# Shaping a nanobody against bacterial initiation factor IF-1

The surface this nanobody covers on IF-1, a bacterial translation initiation factor, is built largely from loops, with a short helical stretch and parts of strands. Hydrophobic side chains lie among charged ones, many of them acidic. No experiment stands behind the structures or binding outcomes described here; all are computed predictions.

Target sequence: MQKRDEIEIEGKVIDVLPNTLFRVEIEKSLDVPELVGRVILCHISGKMRMHYIRLLEGDRVRAEMSPKYDLDKGRITFRLK

Starting nanobody: QLQLVESGGGLVQPGGSLRLSCEASGFTFSTVAMAWYRQAPGKQRELVAFIFASGYIVYADSVKGRFTISRDNAKNTVYLQMNSLRPEDTAIYYCAKVELLRRGGYLIYWGKGTPVTVSS

This is the structural model for those sequences.
């Protein structure tokens, strides 16, 4: 069921880039399995920024993609363990 | 060679319906994402609807509930059913193959477009 236009994925941060950007390799995408293995460019959510969450290479994250706005970008919403 | 051939456009009254078709060739249709975009005069081309190979669908807010994208992998065809048409839907509608690159980014391959005019 598509509740919103956003696709939820889980992945691993593989690069930390300037301007608080991160490359994330998708490890899990239940709604769109063909995304697994793909690398997307992510920023962190406003909530995570407000809580000073820092991400490093190797961290696992949950992120949302909004294909109607951008096909290769995501917004990290949660740091996983 | 890659080809995307749209059909089904035309002149229609407000409130009417049209069904667009896009027949694809030159690539493995079932493994790629397909989309419809549109471009009104003086405006940028915008996404209308997107369908992943898995069947997951995304719509622009302006068409949600009125337009339906679908695909038929046996016919290498993607469709756009457009209902409750409004004058602001007037545009050239483009079929697109969207190739998602593993390292990030994507490539869009455009059809030639089919004009749709919604007018009294």
């Amino acid at each position: 069921m598509q509740k919103r236009d956003e696709i939820e994925i889980e992945g691993k941060v593989i690069d930390v880039l300037p301007n608080t950007l991160f490359r994330v390799e998708i490890e899990k995408s239940l709604d769109v399995p063909e995304l697994v293995g793909r690398v997307i460019l992510c920023h962190i959510s406003g909530k995570m920024r407000m809580h000073y969450i820092r991400l490093l290479e190797g961290d696992r994250v949950r992120a949302e993609m909004s294909p109607k706005y951008d096909l290769d970008k995501g917004r990290i919403t949660f740091r996983l363990k | 060679q890659l080809q995307l051939v749209e059909s089904g456009g035309g002149l229609v009254q407000p409130g009417g319906s049209l069904r667009l078709s896009c027949e694809a060739s030159g690539f493995t249709f079932s493994t790629v994402a397909m989309a419809w975009y549109r471009q009104a005069p003086g405006k940028q081309r915008e996404l209308v609807a997107f369908i992943f190979a898995s069947g997951y669908i995304v719509y622009a807010d302006s068409v949600k509930g009125r337009f339906t994208i679908s695909r038929d992998n046996a016919k290498n065809t993607v469709y756009l059913q457009m209902n409750s048409l409004r004058p602001e839907d007037t545009a050239i509608y483009y079929c697109a193959k969207v190739e998602l690159l593993r390292r990030g980014g994507y490539l869009i391959y455009w059809g030639k477009g089919t004009p749709v005019t919604v007018s009294s």

Numbering is sequential along each chain, without an antibody scheme. The binder's CDR2 meets the target's N-terminus, the stretch from Asp31 to Glu34, and Pro67, Lys68 and Leu71. CDR3 reaches target residues around Arg38 and Asp72. Each mutant is compared with the template, the best design so far. Swapped residues always belong to the binder, and the residues they touch to the target.

## Mutant 1

Ser54Tyr replaces a serine hydrogen-bonded to target Glu34, while Val98Ile and Gly104Met alter marginal CDR3 contacts. Binding-wise, this mutant is predicted to be impaired. Tyr54 lies against Pro33 and Glu34, and Met104 gains a backbone bond to Val39, but the side-chain hydrogen bond to Glu34 disappears. That loss may outweigh the gains.

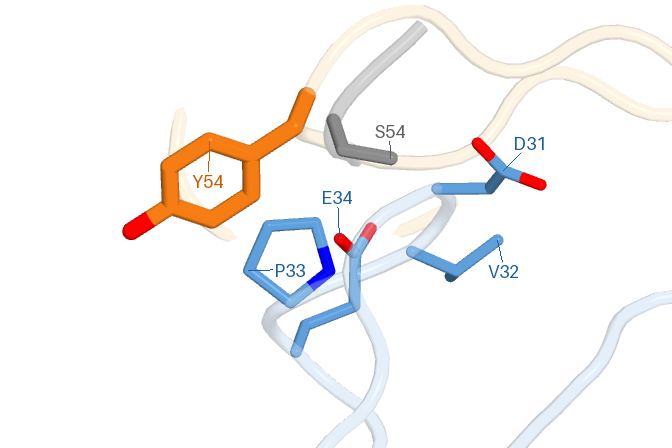
Ser54Tyr beside target Pro33 and Glu34, with the old side chain gray, the new one orange and target residues blue. Dashes in these pictures mark polar contacts in a single prediction; the discussion ignores those that don't recur across predictions.

## Mutant 2

Ile57Ser changes a residue whose backbone bonds to target Gln2, and Arg103Thr one that grazes Val39. The mutant's modelled grip is no tighter or looser than before, so the template stays. Ser57 has no lasting contact and Thr103 remains peripheral, suggesting that neither original side chain contributes much.

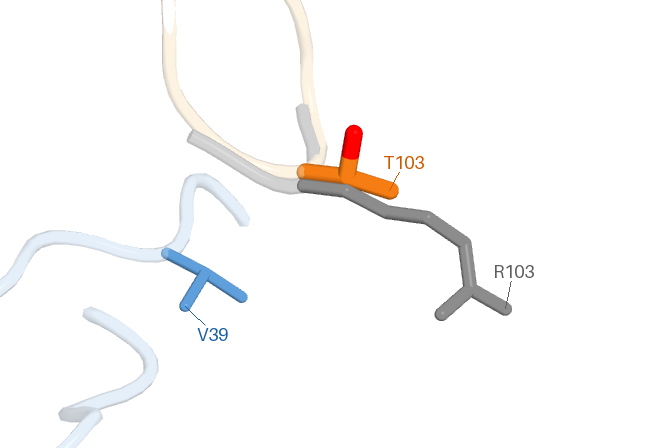
Arg103Thr beside target Val39.

## Mutant 3

Phe50Tyr adds a hydroxyl to a ring resting on target Leu71. Tyr56Leu removes a ring that touches Gln2, Ile7, Asp31 and Val32 and bonds to the Glu6 backbone. Under these swaps, the interface is expected to weaken. Tyr50 adds Pro67, but Leu56 keeps only Ile7 and Val32, probably covering too little of the patch.

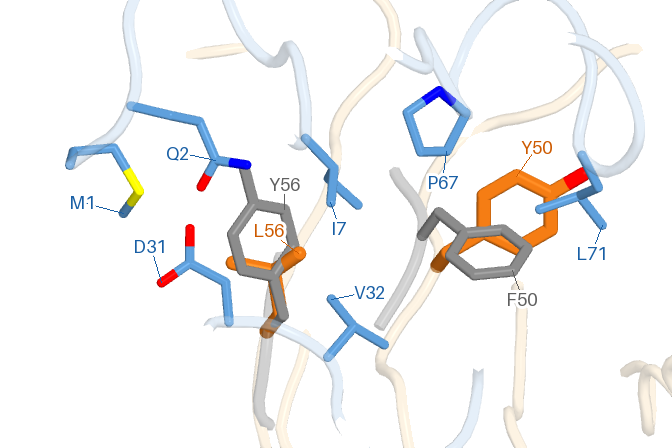
Tyr56Leu and Phe50Tyr among target Ile7, Val32, Pro67 and Leu71.

## Mutant 4

Ile57Thr, Val58Tyr and Tyr106His alter contacts with target Gln2, with Pro67 and Lys68, and with Leu71 and Asp72, respectively. This mutant is predicted to bind much like the template and is set aside. Thr57 bonds to Lys3, Tyr58 reaches Asp5 and His106 bonds to Asp72, while binder Arg102 loses its salt bridge to Glu25. Gains and losses may cancel.

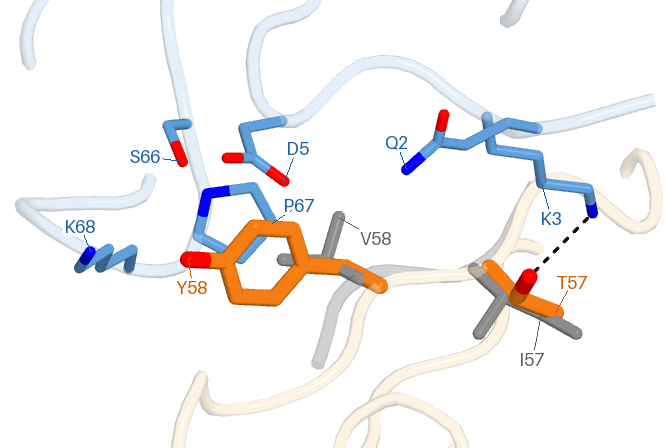
Val58Tyr and Ile57Thr near target Lys3, Asp5, Pro67 and Lys68.

## Mutant 5

Tyr56Phe trims the hydroxyl from the residue bonded to the target's Glu6 backbone. It comes with Ile57Thr, beside Gln2, and Arg103Lys, near Val39. Predicted binding is improved, and all three swaps enter the template.

Phe56 gives up the hydrogen bond but keeps the ring's packing and also touches Asp5. Thr57 preserves the backbone bond to Gln2, and Lys103 stays peripheral. A plain ring may be cheaper to bury, since it has no hydroxyl to strip of water, although no swap can be credited alone.

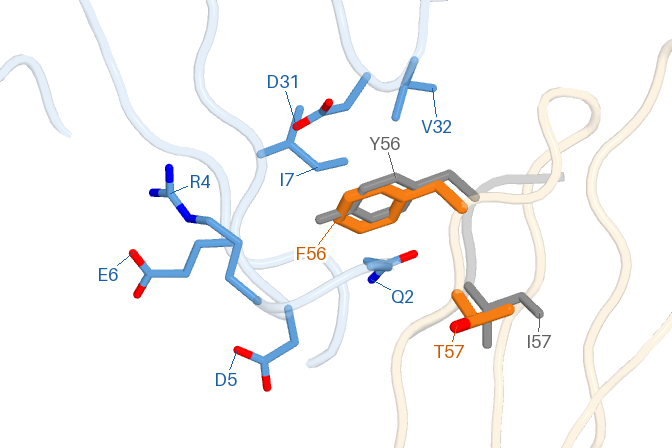
Tyr56Phe and Ile57Thr with target Gln2, Asp5, Ile7 and Val32.

## Mutant 6

Val58Tyr enlarges the residue on target Pro67 and Lys68, and Val98Leu one that brushes Leu71. The computed grip is far looser than before. Tyr58 adds Asp5, while binder Leu100 loses Leu71. Because Tyr58 is tolerated in mutant 4, Leu98 may be disturbing CDR3, but the contacts hardly explain so large a drop.

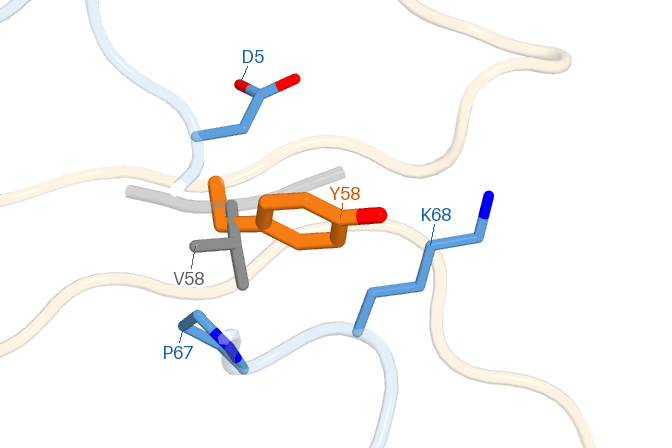
Val58Tyr beside target Asp5, Pro67 and Lys68.

## Mutant 7

Ser54Asp replaces the serine bonded to target Glu34 and the Asp31 backbone, and Phe56Arg the ring over Ile7 and Val32. Under this pair, the modelled interface becomes much weaker. Arg56 forms a salt bridge with Asp31 but leaves Ile7. Asp54 loses the serine's bonds and sits near Glu34, so charge repulsion probably compounds the lost packing.

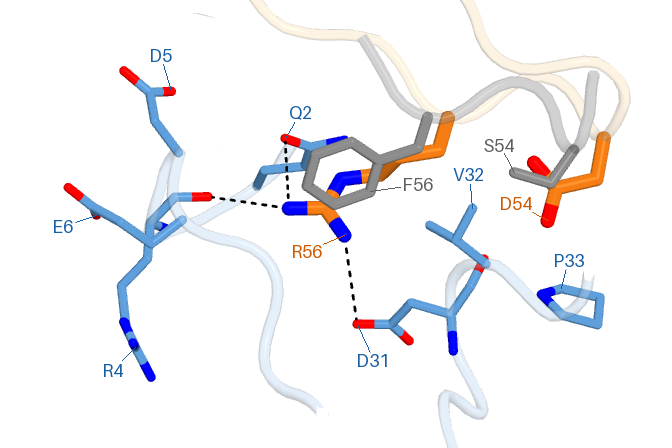
Phe56Arg and Ser54Asp near target Gln2, Arg4, Asp31 and Val32.

## Mutant 8

Leu100Phe, Arg102Thr and Tyr106Leu remodel CDR3. Leu100 touches target Arg38 and shares Leu71 with Tyr106, while Arg102 pairs with Glu25 and the Val39 backbone. The mutant is predicted to bind more loosely. Phe100 and Leu106 gain packing and Thr102 bonds to Arg38, but Arg102's links vanish, as do backbone bonds from binder Leu101 and Gly105 to Arg38. Extra bulk apparently cannot replace them.

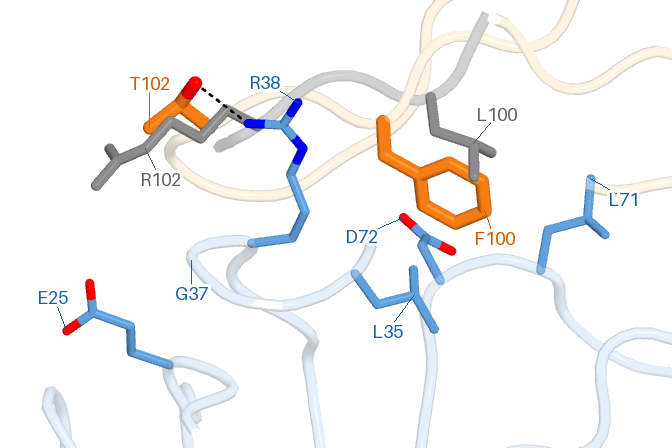
Leu100Phe and Arg102Thr among target Glu25, Leu35, Arg38 and Leu71.

## Mutant 9

Phe56Met puts a flexible chain in place of the ring spanning target Gln2, Asp5, Ile7, Asp31 and Val32. Tyr59Leu changes a residue skimming Lys68. In the prediction, binding is impaired. Met56 holds only Ile7 and Val32, and binder Thr57 loses its backbone bond to Gln2, suggesting that hydrophobicity alone is insufficient here.

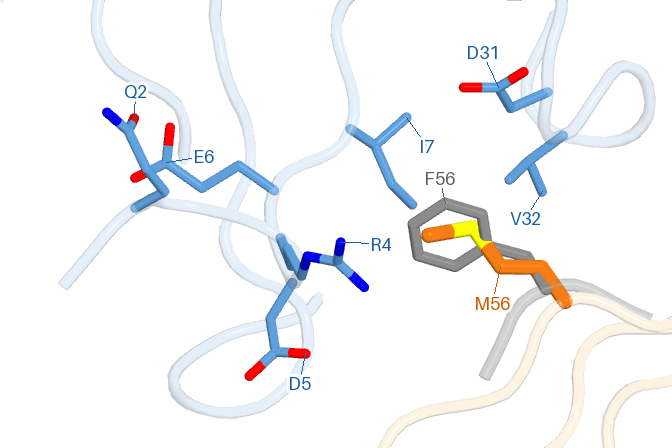
Phe56Met with target Gln2, Ile7 and Val32.

## Mutant 10

Phe56Leu replaces the same ring, and Val98Thr changes a slight contact with target Leu71. The expected grip is looser than the template's. Leu56 retains Ile7, Asp31 and Val32 but misses Gln2 and Asp5. A branched chain seems unable to span the patch as a flat ring does.

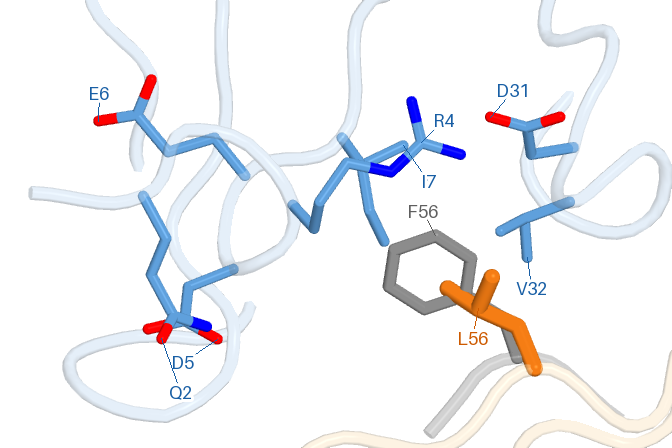
Phe56Leu with target Gln2, Asp5, Ile7 and Val32.

## Mutant 11

Ala53Asn and Ser54Lys alter residues bonded to target Glu34, while Phe56Asp puts a charge where the ring covers Ile7 and Val32. Under these swaps, the interface is predicted to become far weaker. No reliable bound arrangement emerges, so new contacts cannot be assigned. A carboxylate plausibly suits neither the hydrophobic patch nor its acidic rim.

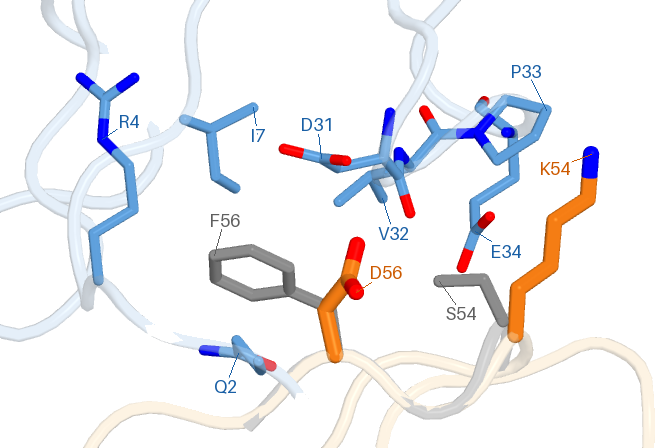
Phe56Asp and Ser54Lys laid onto the template's pose, near target Ile7, Asp31 and Glu34.

## Mutant 12

Phe56Val shrinks the residue over target Ile7 and Val32, and Val58Leu lengthens the one on Pro67 and Lys68. The modelled mutant binds much more loosely. Val56 reaches only Asp31 and Val32, Leu58 trades Lys68 for Asp5, and binder Thr57 loses its backbone bond to Gln2. A poorer hold on the target's N-terminus is a likely cause.

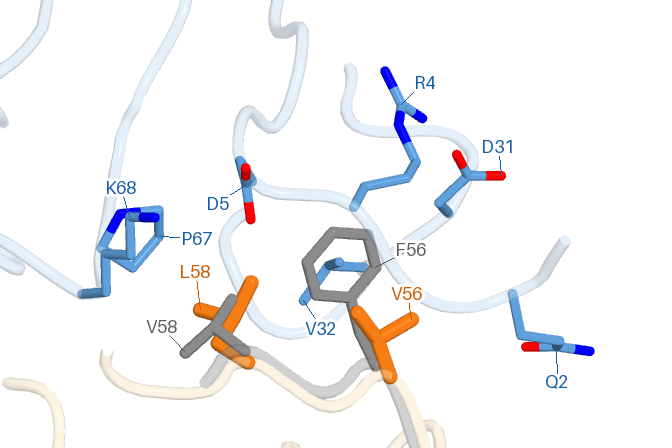
Phe56Val and Val58Leu near target Asp5, Val32, Pro67 and Lys68.

## Mutant 13

Phe50Ile removes the ring on target Leu71, and Val58Asp places an acid against Pro67 and Lys68. Binding-wise, the mutant is computed to be improved, and both swaps join the template.

Asp58 keeps the valine's contacts and bonds to the Lys68 backbone. Binder Asp61 gains a hydrogen bond to Tyr69 and no longer lies close to the like-charged Asp5. Ile50 makes only glancing contact. The new polar bonds may explain the gain, though the smaller residue 50 could also help the surfaces settle.

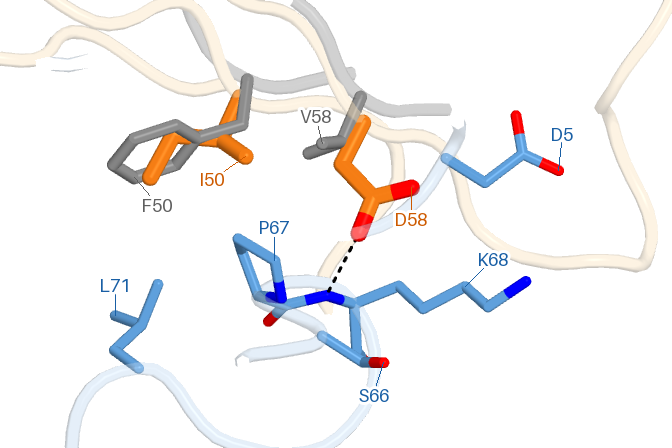
Val58Asp and Phe50Ile beside target Pro67, Lys68 and Leu71.

## Mutant 14

Thr57Tyr changes a residue bonded to target Gln2, and Arg102Gln one that touches Gly37 and bonds to Val39. The predicted grip is about as tight as before, and neither swap is kept. Both new residues preserve their backbone hydrogen bonds, which may matter more here than the side chains.

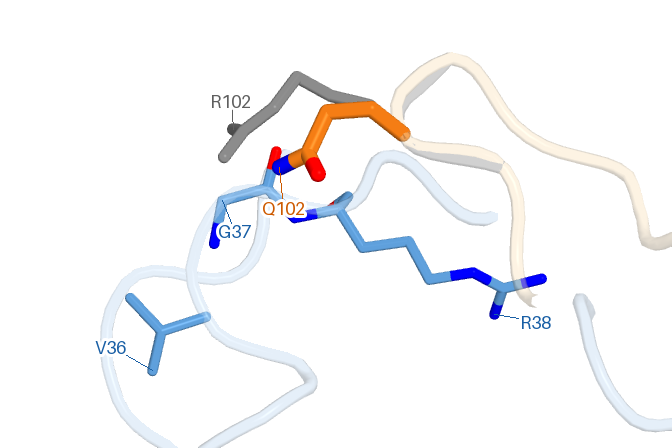
Arg102Gln near target Val36, Gly37 and Arg38.

## Mutant 15

Ile50Leu alters a faint contact with target Pro67 and Leu71, Ser54Arg replaces the partner of Asp31 and Glu34, and Phe56Tyr restores the hydroxyl on the ring over Ile7. Under these swaps, the computed interface becomes weaker. Leu50 packs more fully, but Arg54 loses the Asp31 bond, Tyr56 trades Gln2 for Lys3, and binder Asp58 leaves Pro67. The larger side chains may shift CDR2.

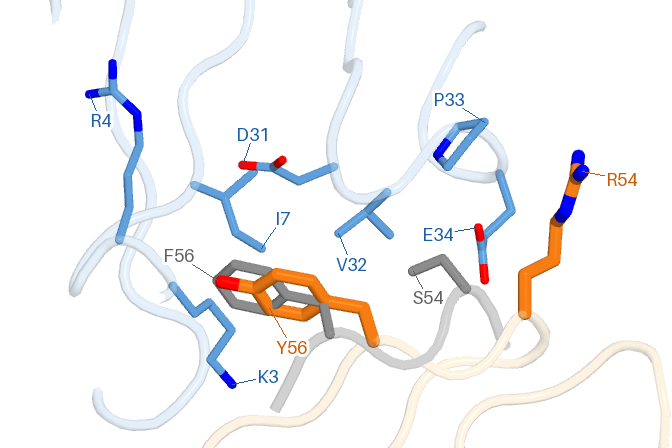
Phe56Tyr and Ser54Arg with target Lys3, Ile7, Asp31 and Glu34.

## Mutant 16

Ser54Asn, Phe56Gly and Asp58Ser change the residues holding target Asp31 and Glu34, Ile7 and Val32, and Pro67 and Lys68, respectively. This mutant is expected to bind far more loosely. Its placement on the target is uncertain. Glycine leaves no side chain to cover the hydrophobic patch and may also make CDR2 too flexible.

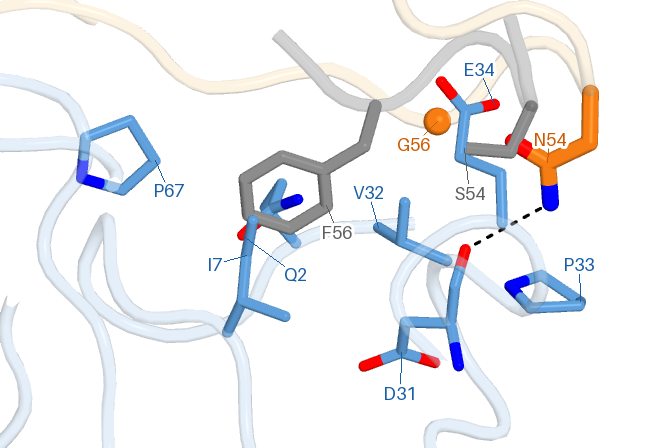
Ser54Asn and Phe56Gly with target Ile7, Asp31, Val32 and Glu34.

## Mutant 17

Ser54Glu and Asp58Met replace side chains bonded to the target backbone at Asp31 and Lys68. Gly104Trp adds bulk at a light contact with Val39 and Asp72. Predicted binding is severely impaired. Glu54 touches Pro33, Met58 touches Asp5 and Pro67, and Trp104 finds Leu41, but both bonds disappear, along with binder Arg102's bond to Val39. The new packing seems a poor exchange.

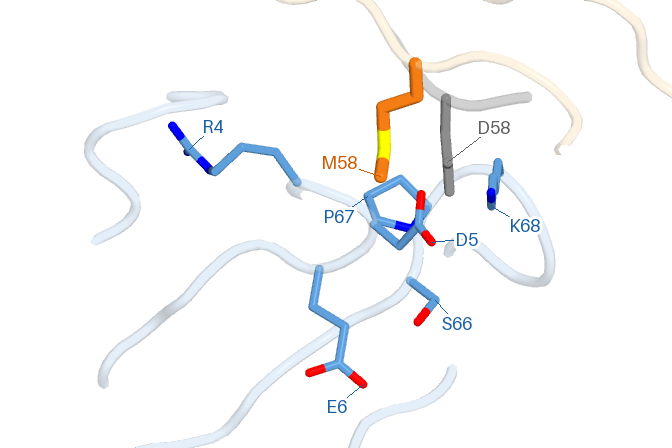
Asp58Met beside target Asp5, Pro67 and Lys68.

## Mutant 18

Phe56Gln puts an amide where the ring meets target Gln2, Ile7, Asp31 and Val32, and Arg102Thr shortens the partner of Gly37 and Val39. The modelled grip is much looser than before. Gln56 loses Gln2, and Thr102 makes no persistent contact. Both CDRs probably suffer.

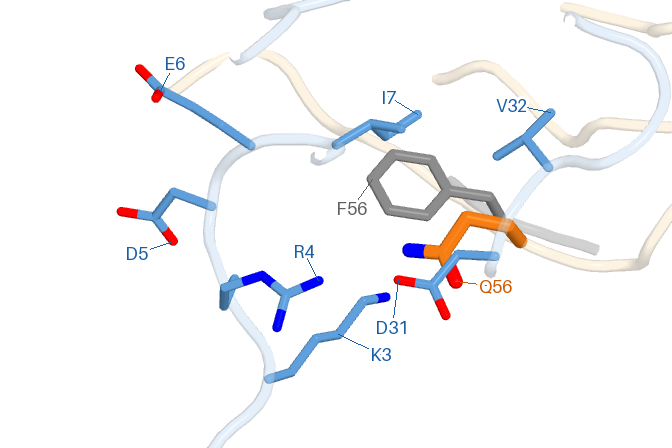
Phe56Gln with target Ile7, Asp31 and Val32.

## Mutant 19

Phe56Asn replaces that ring with a shorter amide, and Gly105His alters a residue whose backbone bonds to target Asp72. Under this pair, the interface is expected to become far weaker. The complex cannot be modelled with confidence. Asparagine is probably too small and polar for the patch, and histidine may strain CDR3.

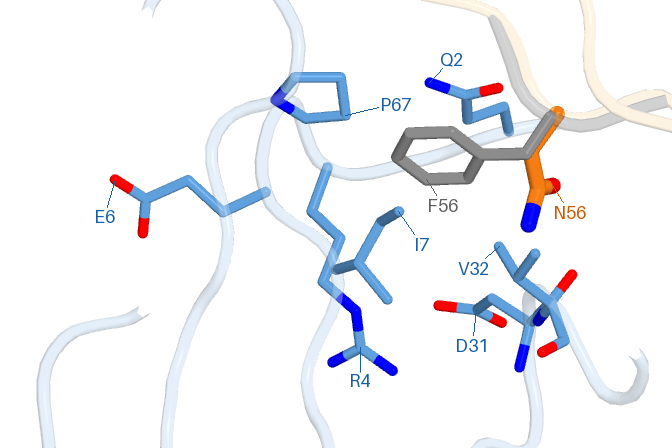
Phe56Asn laid onto the template's pose, near target Gln2, Ile7 and Val32.

## What the target wants

The best design is mutant 13, carrying Phe50Ile, Tyr56Phe, Ile57Thr, Val58Asp and Arg103Lys. It is predicted to bind far better than the starting nanobody, with a confidently modelled interface.

Final sequence: QLQLVESGGGLVQPGGSLRLSCEASGFTFSTVAMAWYRQAPGKQRELVAIIFASGFTDYADSVKGRFTISRDNAKNTVYLQMNSLRPEDTAIYYCAKVELLRKGGYLIYWGKGTPVTVSS

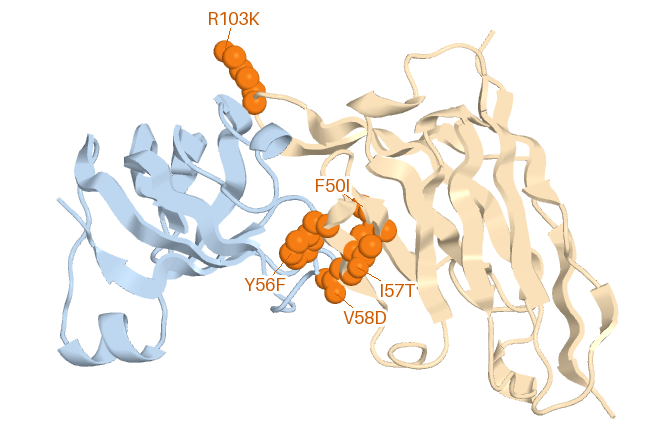
The final complex, with the target pale blue, the binder pale orange and side chains that differ from the start as orange spheres.

Since every mutant combines swaps, preferences at single positions are inferences. The predictions favor an interface centered on CDR2, with binder Phe52 and Phe56 covering target Ile7 and Val32. They favor a small hydrogen-bonding serine at binder position 54, and aspartate at 58 together with isoleucine at 50. Binder Asp61 and Lys64 add salt bridges to target Lys68 and Asp5. In CDR3, Leu100 and Tyr106 supply packing, while the backbones of residues 102 and 105 bond to target Val39 and Asp72. Binder positions 57 and 103 appear tolerant.

The predictions disfavor aliphatic, small, polar or charged replacements for Phe56, larger or charged residues at 54, and added bulk that comes at the cost of hydrogen bonds to the target's backbone.